A tryptophan stands out from one helix of the target, subunit F of a V-type ATP synthase from Thermoproteota. It belongs to a largely hydrophobic site of helices, strands and loops, which an 80-residue helical minibinder meets with its first, third and fourth helices.

Target: MPASGSQYNTIFKSIWLRGLSRDHSLSEKRIAVIADEYVATAFKIIGVESYVVKNAGEAALKLRELLKREDIGIIFVASEFFDSKEVEDIVKLAKREKPEILVSKLPTPRNPGKPIDMRKKLLQALGIG

Starting binder: SRKLSKQTVRVAKVFLIMAKMYDPNNPPVRELIEEALEMLEKGEPSKEEALEFLMKIEEKSSNPVSRSLVSLAMIVVVIL

Structure prediction before any mutation:
Amino acid sequence: MPASGSQYNTIFKSIWLRGLSRDHSLSEKRIAVIADEYVATAFKIIGVESYVVKNAGEAALKLRELLKREDIGIIFVASEFFDSKEVEDIVKLAKREKPEILVSKLPTPRNPGKPIDMRKKLLQALGIG
Amino acid sequence: SRKLSKQTVRVAKVFLIMAKMYDPNNPPVRELIEEALEMLEKGEPSKEEALEFLMKIEEKSSNPVSRSLVSLAMIVVVIL
């Protein structure tokens, strides 16, 4: 049974539409991707700043480096690296020190990872959580 | 603010293509994704129009990874 009831749509629609009116601070910011060679290359082809890493340690180092940038609004980290302790620790630090930058898991064909809790992610993107 | 940037369109299209790959046995969702890709390519939708269409896809998706990818497209539309 689809979760498309009008009450469900109204609640989430209002939250998403509130986001359109509130979060203009990222409207001129860049997206960066941290992933393996195949995924990073795909994003590079479409013009997205992307970095090839081979393991979670390299991903953590690159993530730390990108968090110092003032022109980045979103950093996607491929799930195979995002679900590591090294990256998890940096993401927790970023939430305290750089709340203006959204760091998000990127599901990939080879390793989609656990599903994303989108309510929590939306609140984070709006600067509430 | 009201229009999608080229970066947002390109990234949203990639997320939708990937979302289609993870939910291949869901024809209603596949059809909606294909419509959304056409809208993004040809239609010059407002952020609100894009978001409402993406919400429809997210609601009908049965695969949690596919749903996550549609929701990431929604995040990009909202904040960029």
């Amino acid at each position: 049974m689809p979760a498309s009831g009008s009450q469900y749509n109204t609640i989430f629609k209002s939250i998403w539409l509130r986001g359109l009116s509130r979060d203009h601070s990222l409207s001129e910011k860049r997206i960066a991707v941290i992933a393996d060679e195949y995924v990073a290359t795909a994003f590079k082809i479409i013009g997205v700043e992307s970095y090839v890493v081979k393991n979670a340690g390299e991903a953590a180092l690159k993530l730390r480096e990108l968090l110092k940038r003032e022109d980045i609004g979103i950093i996607f980290v491929a799930s195979e690296f995002f679900d590591s302790k090294e990256v998890e620790d940096i993401v927790k630090l970023a939430k305290r020190e750089k709340p203006e930058i959204l760091v998000s898991k990127l599901p990939t064909p080879r390793n989609p990872g656990k599903p994303i809790d989108m309510r929590k992610k939306l609140l984070q993107a709006l600067g509430i959580g | 603010s009201r229009k999608l940037s080229k970066q947002t369109v390109r990234v949203a299209k990639v997320f939708l293509i990937m979302a289609k790959m993870y939910d291949p046995n869901n024809p209603p969702v596949r059809e909606l994704i294909e419509e959304a890709l056409e809208m993004l390519e040809k239609g010059e939708p407002s952020k609100e129009e894009a978001l409402e269409f993406l919400m429809k896809i997210e609601e009908k998706s049965s695969n949690p990874v596919s749903r996550s990818l549609v929701s990431l497209a929604m995040i990009v539309v909202v904040i960029l």

Every structure and binding effect here is computed, not measured. Mutations are always in the binder, and each mutant is compared with the parent sequence, the best design so far.

## Mutant 1

Lys47→Val, Val65→Met and Ser68→Ala come first. Lys47 rests on target Leu20, while on the fourth helix Val65 touches target Pro112 and Ser68 hydrogen-bonds to the backbone of target Ile116.

The mutant is predicted to bind far less strongly than the parent. It finds no reliable placement, so its contacts cannot be read, though alanine cannot make serine's side-chain hydrogen bond.

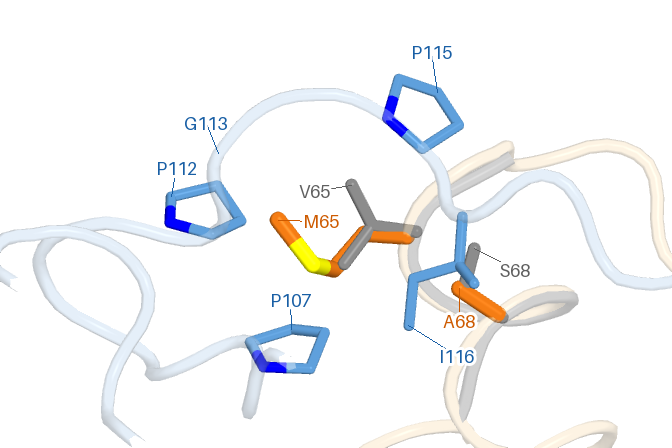
Val65→Met and Ser68→Ala, overlaid on the parent's pose near target Pro112 and Ile116, with old side chains gray, new ones orange and target residues blue. These views use one predicted model apiece and draw its polar contacts as dashes; the discussion ignores those that don't recur across predictions.

## Mutant 2

The mutations are Gln7→Asn, Glu59→Gln and Ile79→Thr. Gln7, on the first helix, hydrogen-bonds to the backbone of target Ile31, Glu59 bonds to target Asn9, and Ile79 leans on target Leu26.

Our model estimates that binding drops sharply. Asn7 and Thr79 only graze the target and Gln59 lets go, suggesting lost reach and hydrophobic surface.

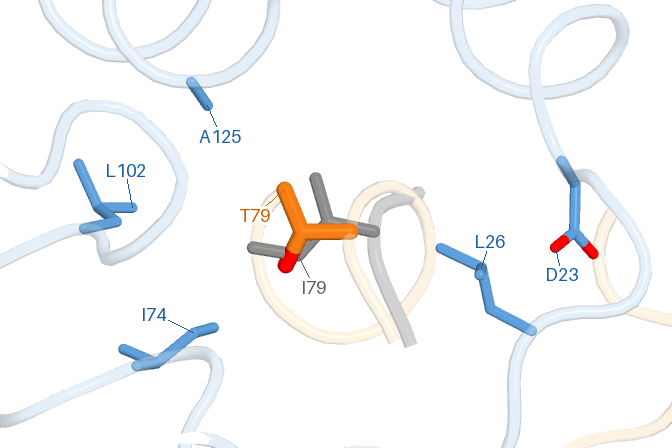
Ile79→Thr near target Leu26, Ile74 and Ala125.

## Mutant 3

This mutant combines Val14→Leu, Ile79→Leu and Leu80→Ile. Val14 sits against target Phe43 and Ile46. At the binder's tip, Ile79 touches target Leu26, and Leu80 touches target Leu26, Lys29, Ile31 and Ile74.

Predicted recognition of the target is better. Leu14 keeps its partners, Leu79 moves to target Ile74 and Ala125, and Ile80 retains all but Leu26. Reshaping these side chains while keeping them hydrophobic probably improves the fit. All three carry forward.

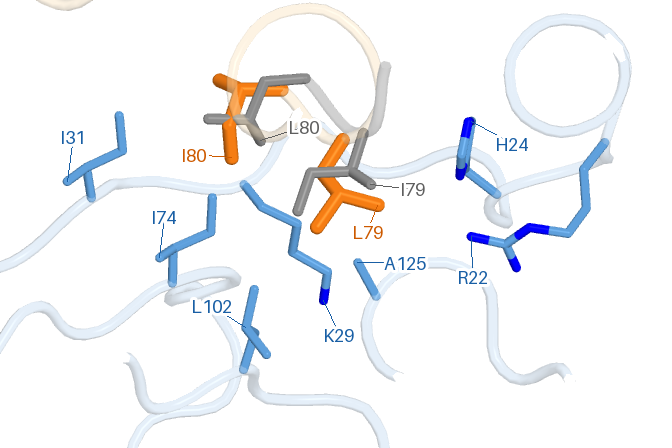
Leu80→Ile and Ile79→Leu beside target Lys29, Ile31, Ile74 and Ala125.

## Mutant 4

Gln7→Lys replaces the hydrogen-bonding partner of target Ile31, and Met74→Ile replaces a residue lying on target Trp16.

The model says the interface is about as strong as before. Lys7 approaches the like-charged target Arg30, and Ile74 settles on target Met118. New packing by binder Leu72, Val78 and Leu79 may offset the losses. The parent stays.

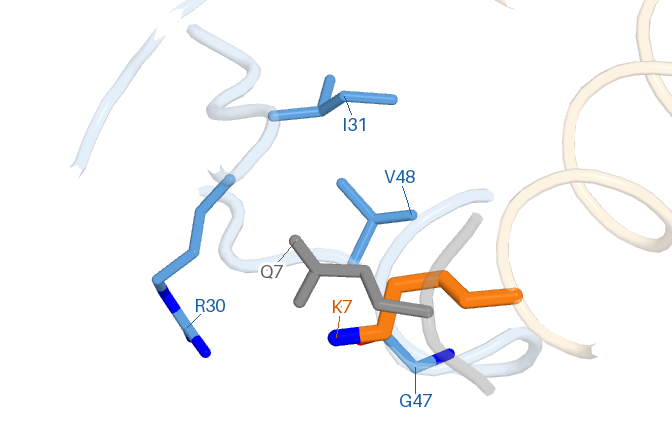
Gln7→Lys near target Arg30 and Ile31.

## Mutant 5

Gln7→Pro accompanies Glu48→Asp. Gln7 bonds to target Ile31, whereas Glu48, on the third helix, just brushes target Leu20.

Binding is predicted to be much weaker. Asp48 gains a hydrogen bond to target Trp16, but Pro7 makes no lasting contact, and binder Lys47 and Leu51 leave target Leu20. Proline may also disturb the first helix.

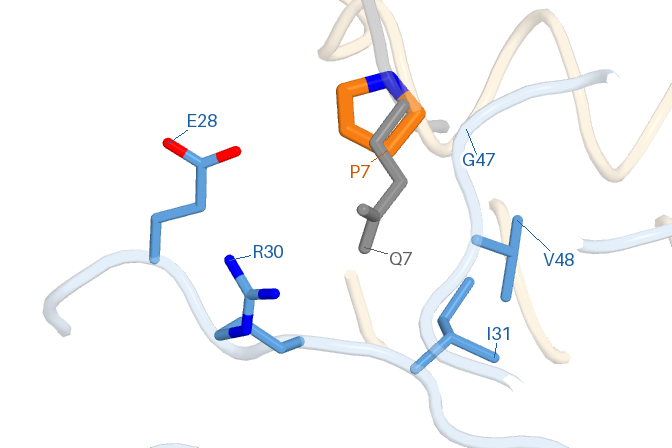
Gln7→Pro near target Arg30, Ile31 and Gly47.

## Mutant 6

Next are Tyr22→Met and Ile80→Arg. Tyr22 bonds to the backbone of target Thr108 and touches target Pro112. Ile80 lies on target Lys29, Ile31 and Ile74.

Our model estimates that the pair boosts binding. Met22 lies along target Thr108, Pro109 and Pro112, and binder Met18 reaches target Phe43. Arg80 still packs on target Ile31 and Ile74 while bonding to the backbone of target Leu26 and Lys29. Flexible methionine may suit the proline-rich loop, and arginine offers both a greasy stem and a polar tip. Both join the parent sequence.

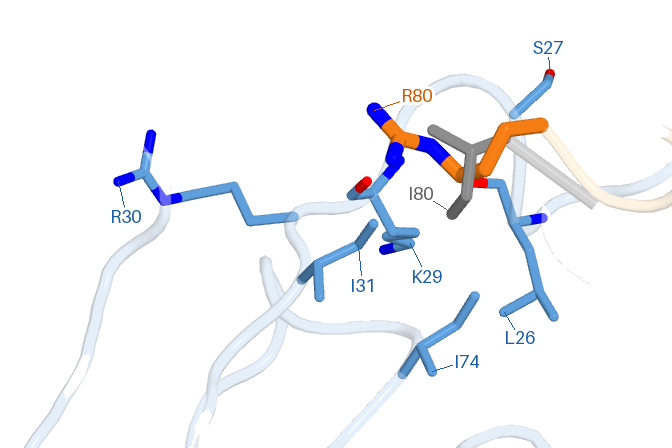
Ile80→Arg among target Leu26, Lys29, Ile31 and Ile74.

## Mutant 7

Leu79→Asn and Arg80→Gln alter the tip. Leu79 now packs on target His24 and Leu26 and shares a backbone hydrogen bond with target Ser27, next to the backbone bonds of Arg80.

Modelled recognition is far poorer. Asn79 touches target Ile74 instead, and Gln80 disengages. These shorter or more polar residues probably offer too little hydrophobic surface.

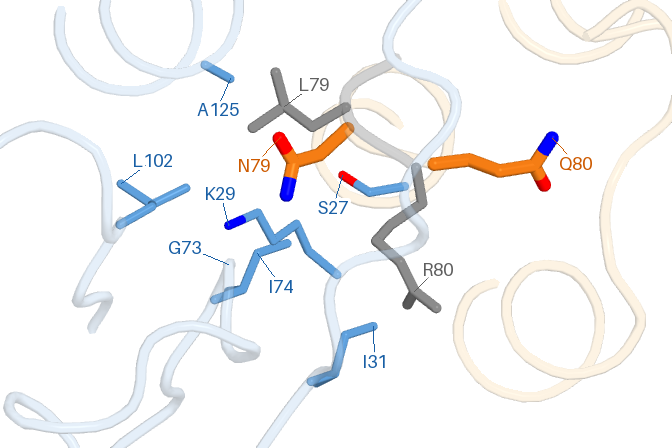
Leu79→Asn and Arg80→Gln near target Ser27, Lys29 and Ile74.

## Mutant 8

Here the mutations are Met55→Leu, Ser68→Met and Val78→Leu. Met55 covers target Lys13 and Trp16, Ser68 bonds to target Ile116, and Val78 nestles against target Trp16, Gly19 and Leu20.

The model says the interface weakens. Met68 packs broadly, including on target Pro107 and Met118, but forfeits the hydrogen bond. Leu55 and binder Ile75 leave target Trp16, and Leu78 trades target Gly19 and Leu20 for Leu126. Added bulk apparently cannot replace the original fit.

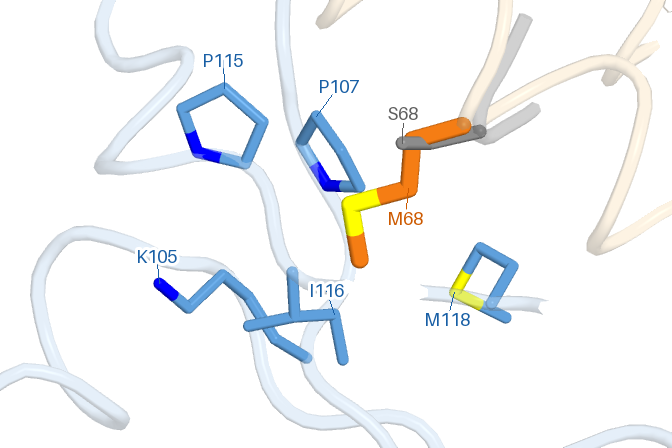
Ser68→Met against target Pro107, Ile116 and Met118.

## Mutant 9

Gln7→Leu is paired with Ile17→Lys. In this parent, Gln7 bonds to the backbone of target Gly47 and touches target Val48; Ile17 has no regular partner.

The mutant is expected to bind far less strongly. It adopts a different pose, with Leu7 skimming target Leu26 and Ile74, and Lys17 skimming target Ile46. Losing the polar side chain at position 7 may help unseat the helix.

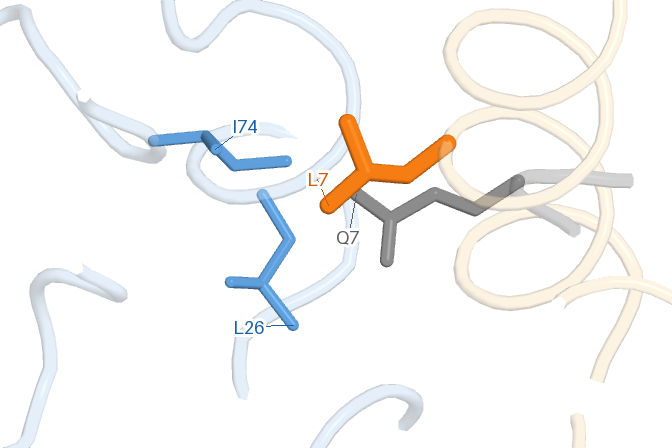
Gln7→Leu near target Leu26 and Ile74, with the parent overlaid on the new pose.

## Mutant 10

Ser71→Lys changes a neighbor of target Met118, and Arg80→Ile changes the residue bonded to target Leu26 and Lys29.

Our model estimates a large loss of binding. Lys71 still touches target Met118, and Ile80 packs as it did earlier, without arginine's hydrogen bonds. Binder Met18 and Met21 lose their grip. Since isoleucine served in an earlier parent, a charge beside target Met118 may share the blame.

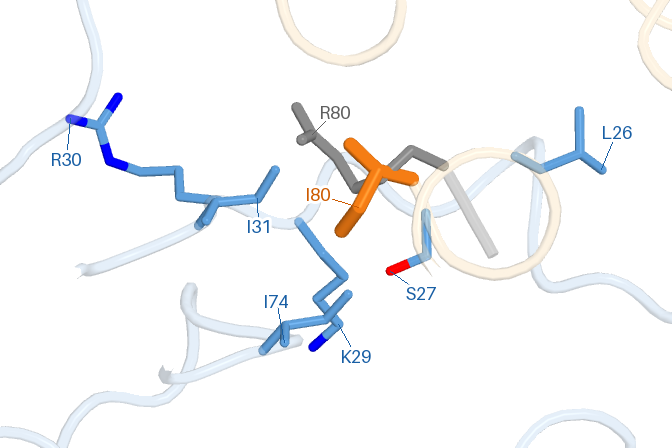
Arg80→Ile beside target Lys29, Ile31 and Ile74.

## Mutant 11

Ser68→Asp and Ile75→Lys both fall on the fourth helix. Ser68 bonds to target Ile116, and Ile75 fits among target Trp16, Met118 and Leu122.

Predicted recognition is poorer. The binder shifts, leaving Asp68 faintly touching target Pro107 and Lys75 faintly touching target Leu102 and Ser104. A charge in the hydrophobic niche of position 75 is a plausible cause.

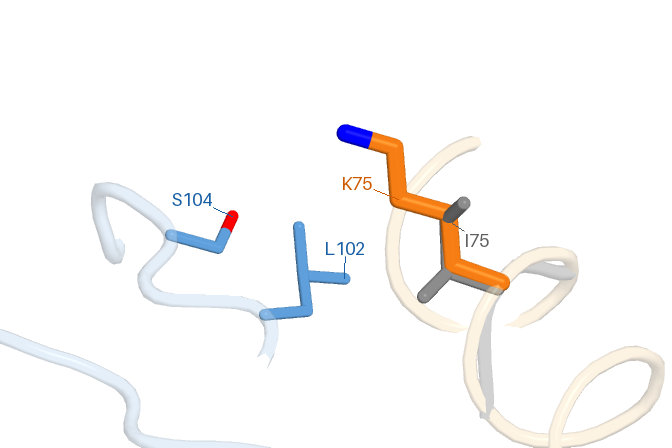
Ile75→Lys near target Leu102 and Ser104, with the parent overlaid on the new pose.

## Mutant 12

Glu48→Lys and Val78→Tyr replace two residues touching target Leu20. Val78 also meets target Trp16 and Gly19.

The model says this pair weakens the interface. Lys48 loses contact. Tyr78, like leucine before it, leaves target Gly19 and Leu20 for Leu126, and binder Ile75 again comes off target Trp16. The space seems to suit a small side chain.

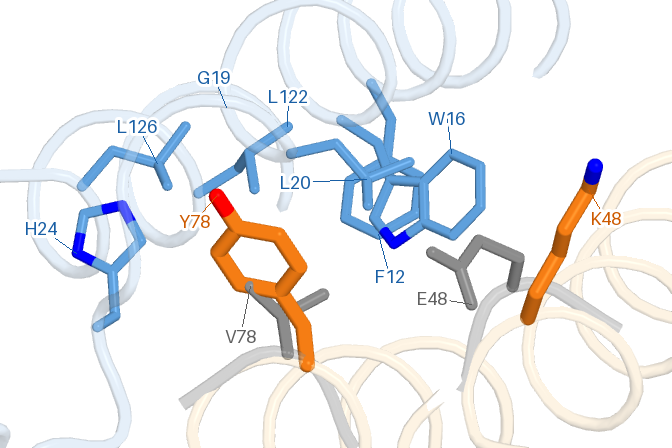
Val78→Tyr and Glu48→Lys around target Trp16, Leu20 and Leu126.

## Mutant 13

Leu51→Val and Glu58→Ile lie on the third helix. Leu51 packs on target Trp16 and Leu20, while Glu58 has no stable contact.

The mutant is predicted to bind about as strongly as the parent. Val51 only grazes target Trp16, but Ile58 picks up target Tyr8, perhaps in compensation. Neither is kept.

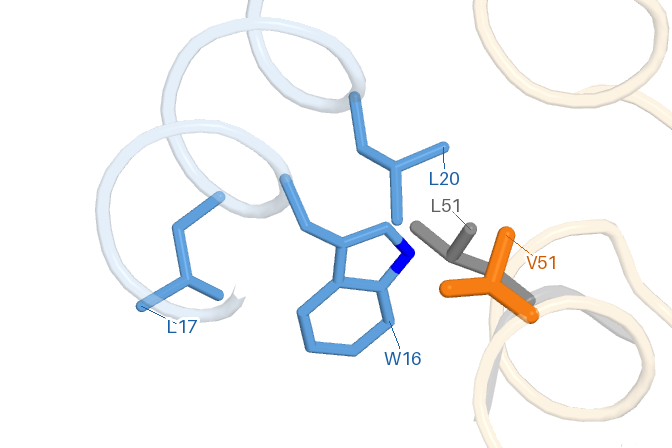
Leu51→Val near target Trp16, Leu17 and Leu20.

## Mutant 14

This mutant carries Lys47→Asn, Glu52→Leu and Arg80→Met. Lys47 touches target Leu20, Glu52 forms a salt bridge with target Lys13, and Arg80 bonds to target Leu26 and Lys29.

Our model estimates little change in binding. Asn47 brushes target His24, Leu52 disengages, and Met80 packs on target Leu26, Ile31 and Ile74. The salt bridge looks dispensable, and long-chain packing may substitute for arginine's bonds. The parent stays.

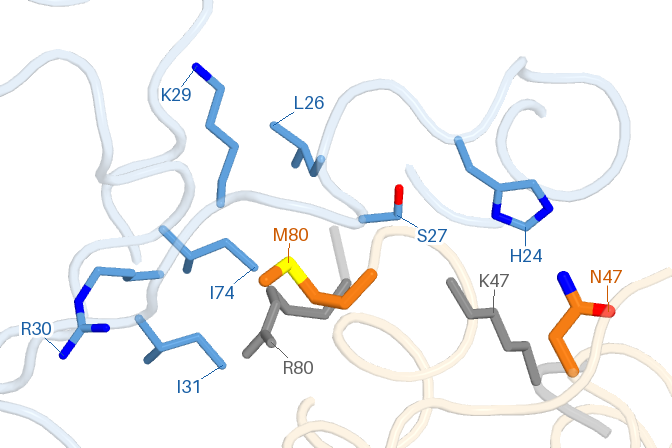
Arg80→Met and Lys47→Asn near target His24, Leu26, Ile31 and Ile74.

## Mutant 15

Met18→Leu comes with Val77→Phe. Met18 reaches target Phe43, and Val77 lightly touches target Leu20.

Computed recognition is much poorer. Leu18 turns to target Pro109, Phe77 finds no partner, and binder Met55 leaves target Trp16. Branched leucine may lack methionine's reach, though the phenylalanine could also disturb the binder's own packing.

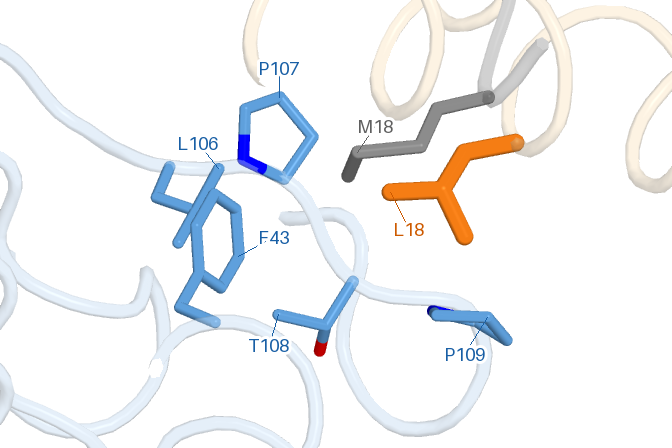
Met18→Leu near target Phe43 and Pro109.

## Mutant 16

The mutations are Leu14→Glu, Glu52→Asp and Leu72→Ala. Leu14 packs on target Ala42, Phe43 and Ile46, Glu52 pairs with target Lys13, and Leu72 covers target Phe76, Leu106 and Met118.

The model says the interface is greatly weakened, and it cannot place the binder with confidence. Putting a charge on one hydrophobic patch while uncovering another is the likely reason.

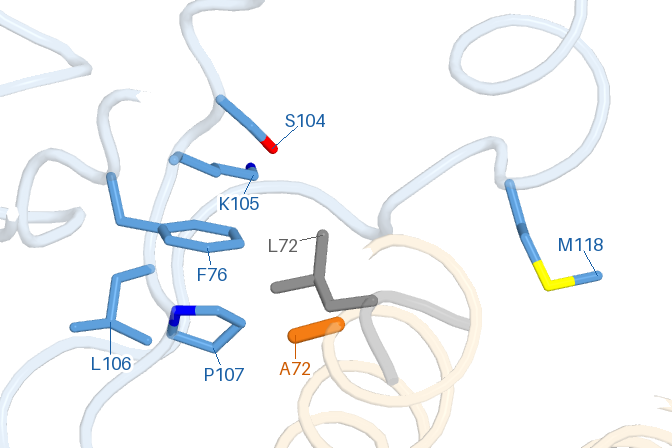
Leu72→Ala near target Phe76, Leu106 and Met118.

## Mutant 17

Phe15→Met replaces a ring set among target Phe43, Phe76 and Leu106. Glu59→Asp shortens the side chain bonded to target Asn9.

Binding is predicted to be weaker. Met15 keeps only target Phe76, and Asp59 loses contact. The aromatic ring probably fills this hollow better, and aspartate may be too short.

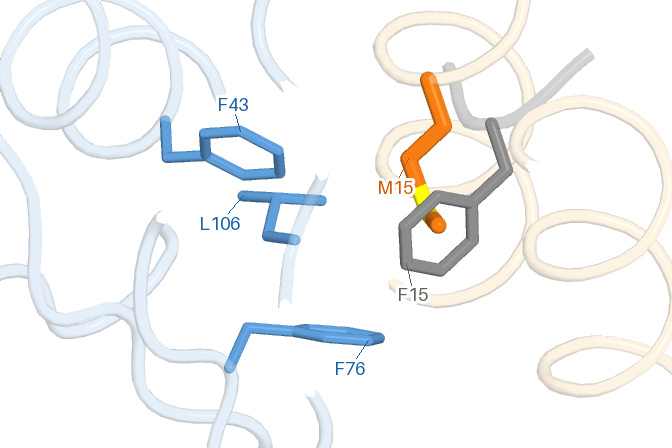
Phe15→Met among target Phe43, Phe76 and Leu106.

## Mutant 18

Leu51→Ala and Glu52→Ala trim the contacts with target Trp16 and Leu20, and with target Lys13, respectively.

Our model estimates that binding falls steeply. The pose shifts: Ala51 meets target Phe12 and Trp16, Ala52 makes no steady contact, and binder Ile75 leaves target Trp16 and Met118. Valine at 51 and leucine at 52 were tolerated in separate mutants, so two alanines may remove too much bulk.

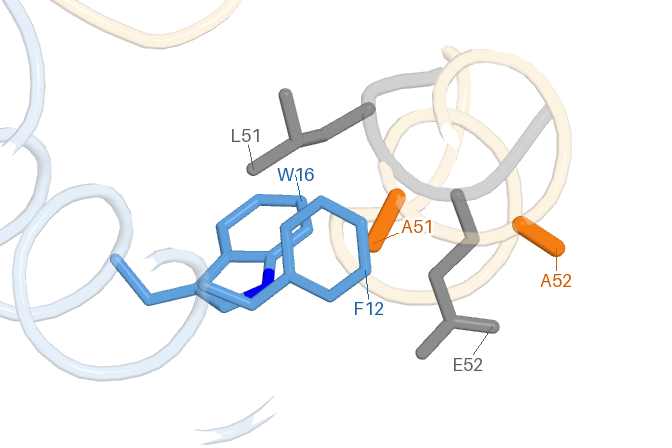
Leu51→Ala and Glu52→Ala near target Phe12 and Trp16, with the parent overlaid on the new pose.

## Mutant 19

Val65→Ser joins Ser68→Asp. Val65 packs on target Pro107 and Pro112, and Ser68 bonds to the backbone of target Ile116.

Predicted recognition is better. Ser65 only skims the loop, while Asp68 keeps the hydrogen bond and packs on target Ile116 and Met118. Aspartate can accept a bond from a backbone amide, and its earlier poor showing came alongside Lys75 in a shifted pose. Neither mutation was tested alone, and both are kept.

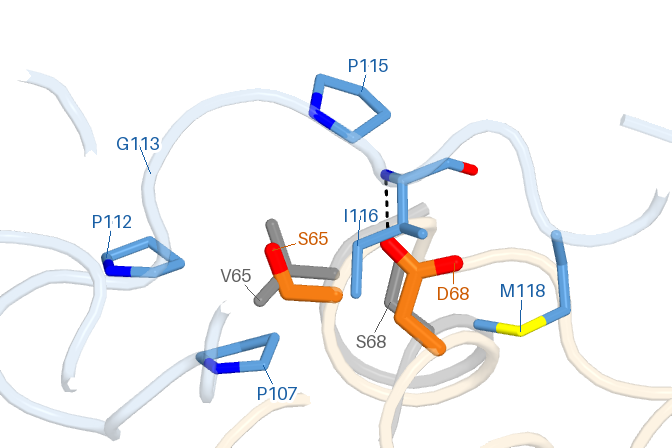
Ser68→Asp and Val65→Ser beside target Pro112, Ile116 and Met118.

## What the target wants

Mutant 19 is the best design overall, with a confidently modelled interface and far stronger predicted binding than the start. It carries Val14→Leu, Tyr22→Met, Val65→Ser, Ser68→Asp, Ile79→Leu and Leu80→Arg.

Final binder: SRKLSKQTVRVAKLFLIMAKMMDPNNPPVRELIEEALEMLEKGEPSKEEALEFLMKIEEKSSNPSSRDLVSLAMIVVVLR

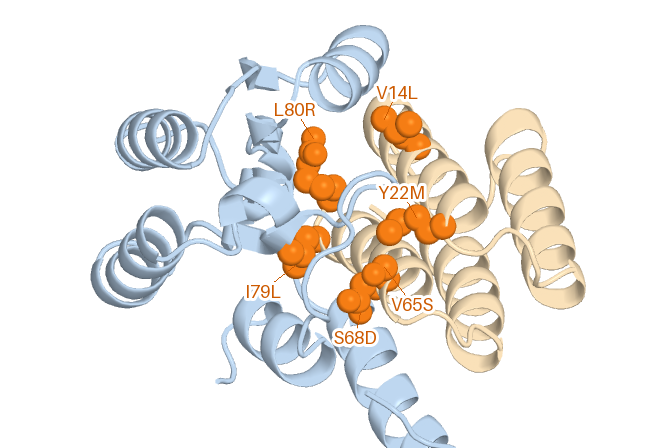
The final complex, with the target pale blue, the binder pale orange and side chains changed from the start as orange spheres.

The predictions favor hydrophobic cover for two main patches, though mutations always came in groups, so single-position preferences are inferences. Binder Leu51, Met55, Ile75 and a compact Val78 surround target Trp16. Binder Leu14, aromatic Phe15, flexible Met18 and Leu72 cover the surface around target Phe43, Phe76 and Leu106. Beyond these, binder Met22 follows the proline-rich loop and Leu79 holds the tip against target Leu26.

At the edges, the predictions favor side chains that bond to the target's backbone: glutamine at binder position 7, aspartate or serine at 68, and arginine at 80, where methionine also seems acceptable. They disfavor charges at 14, 71 and 75, proline or leucine at 7, extra bulk at 78, small polar residues at 79, and alanine at 51 or 72.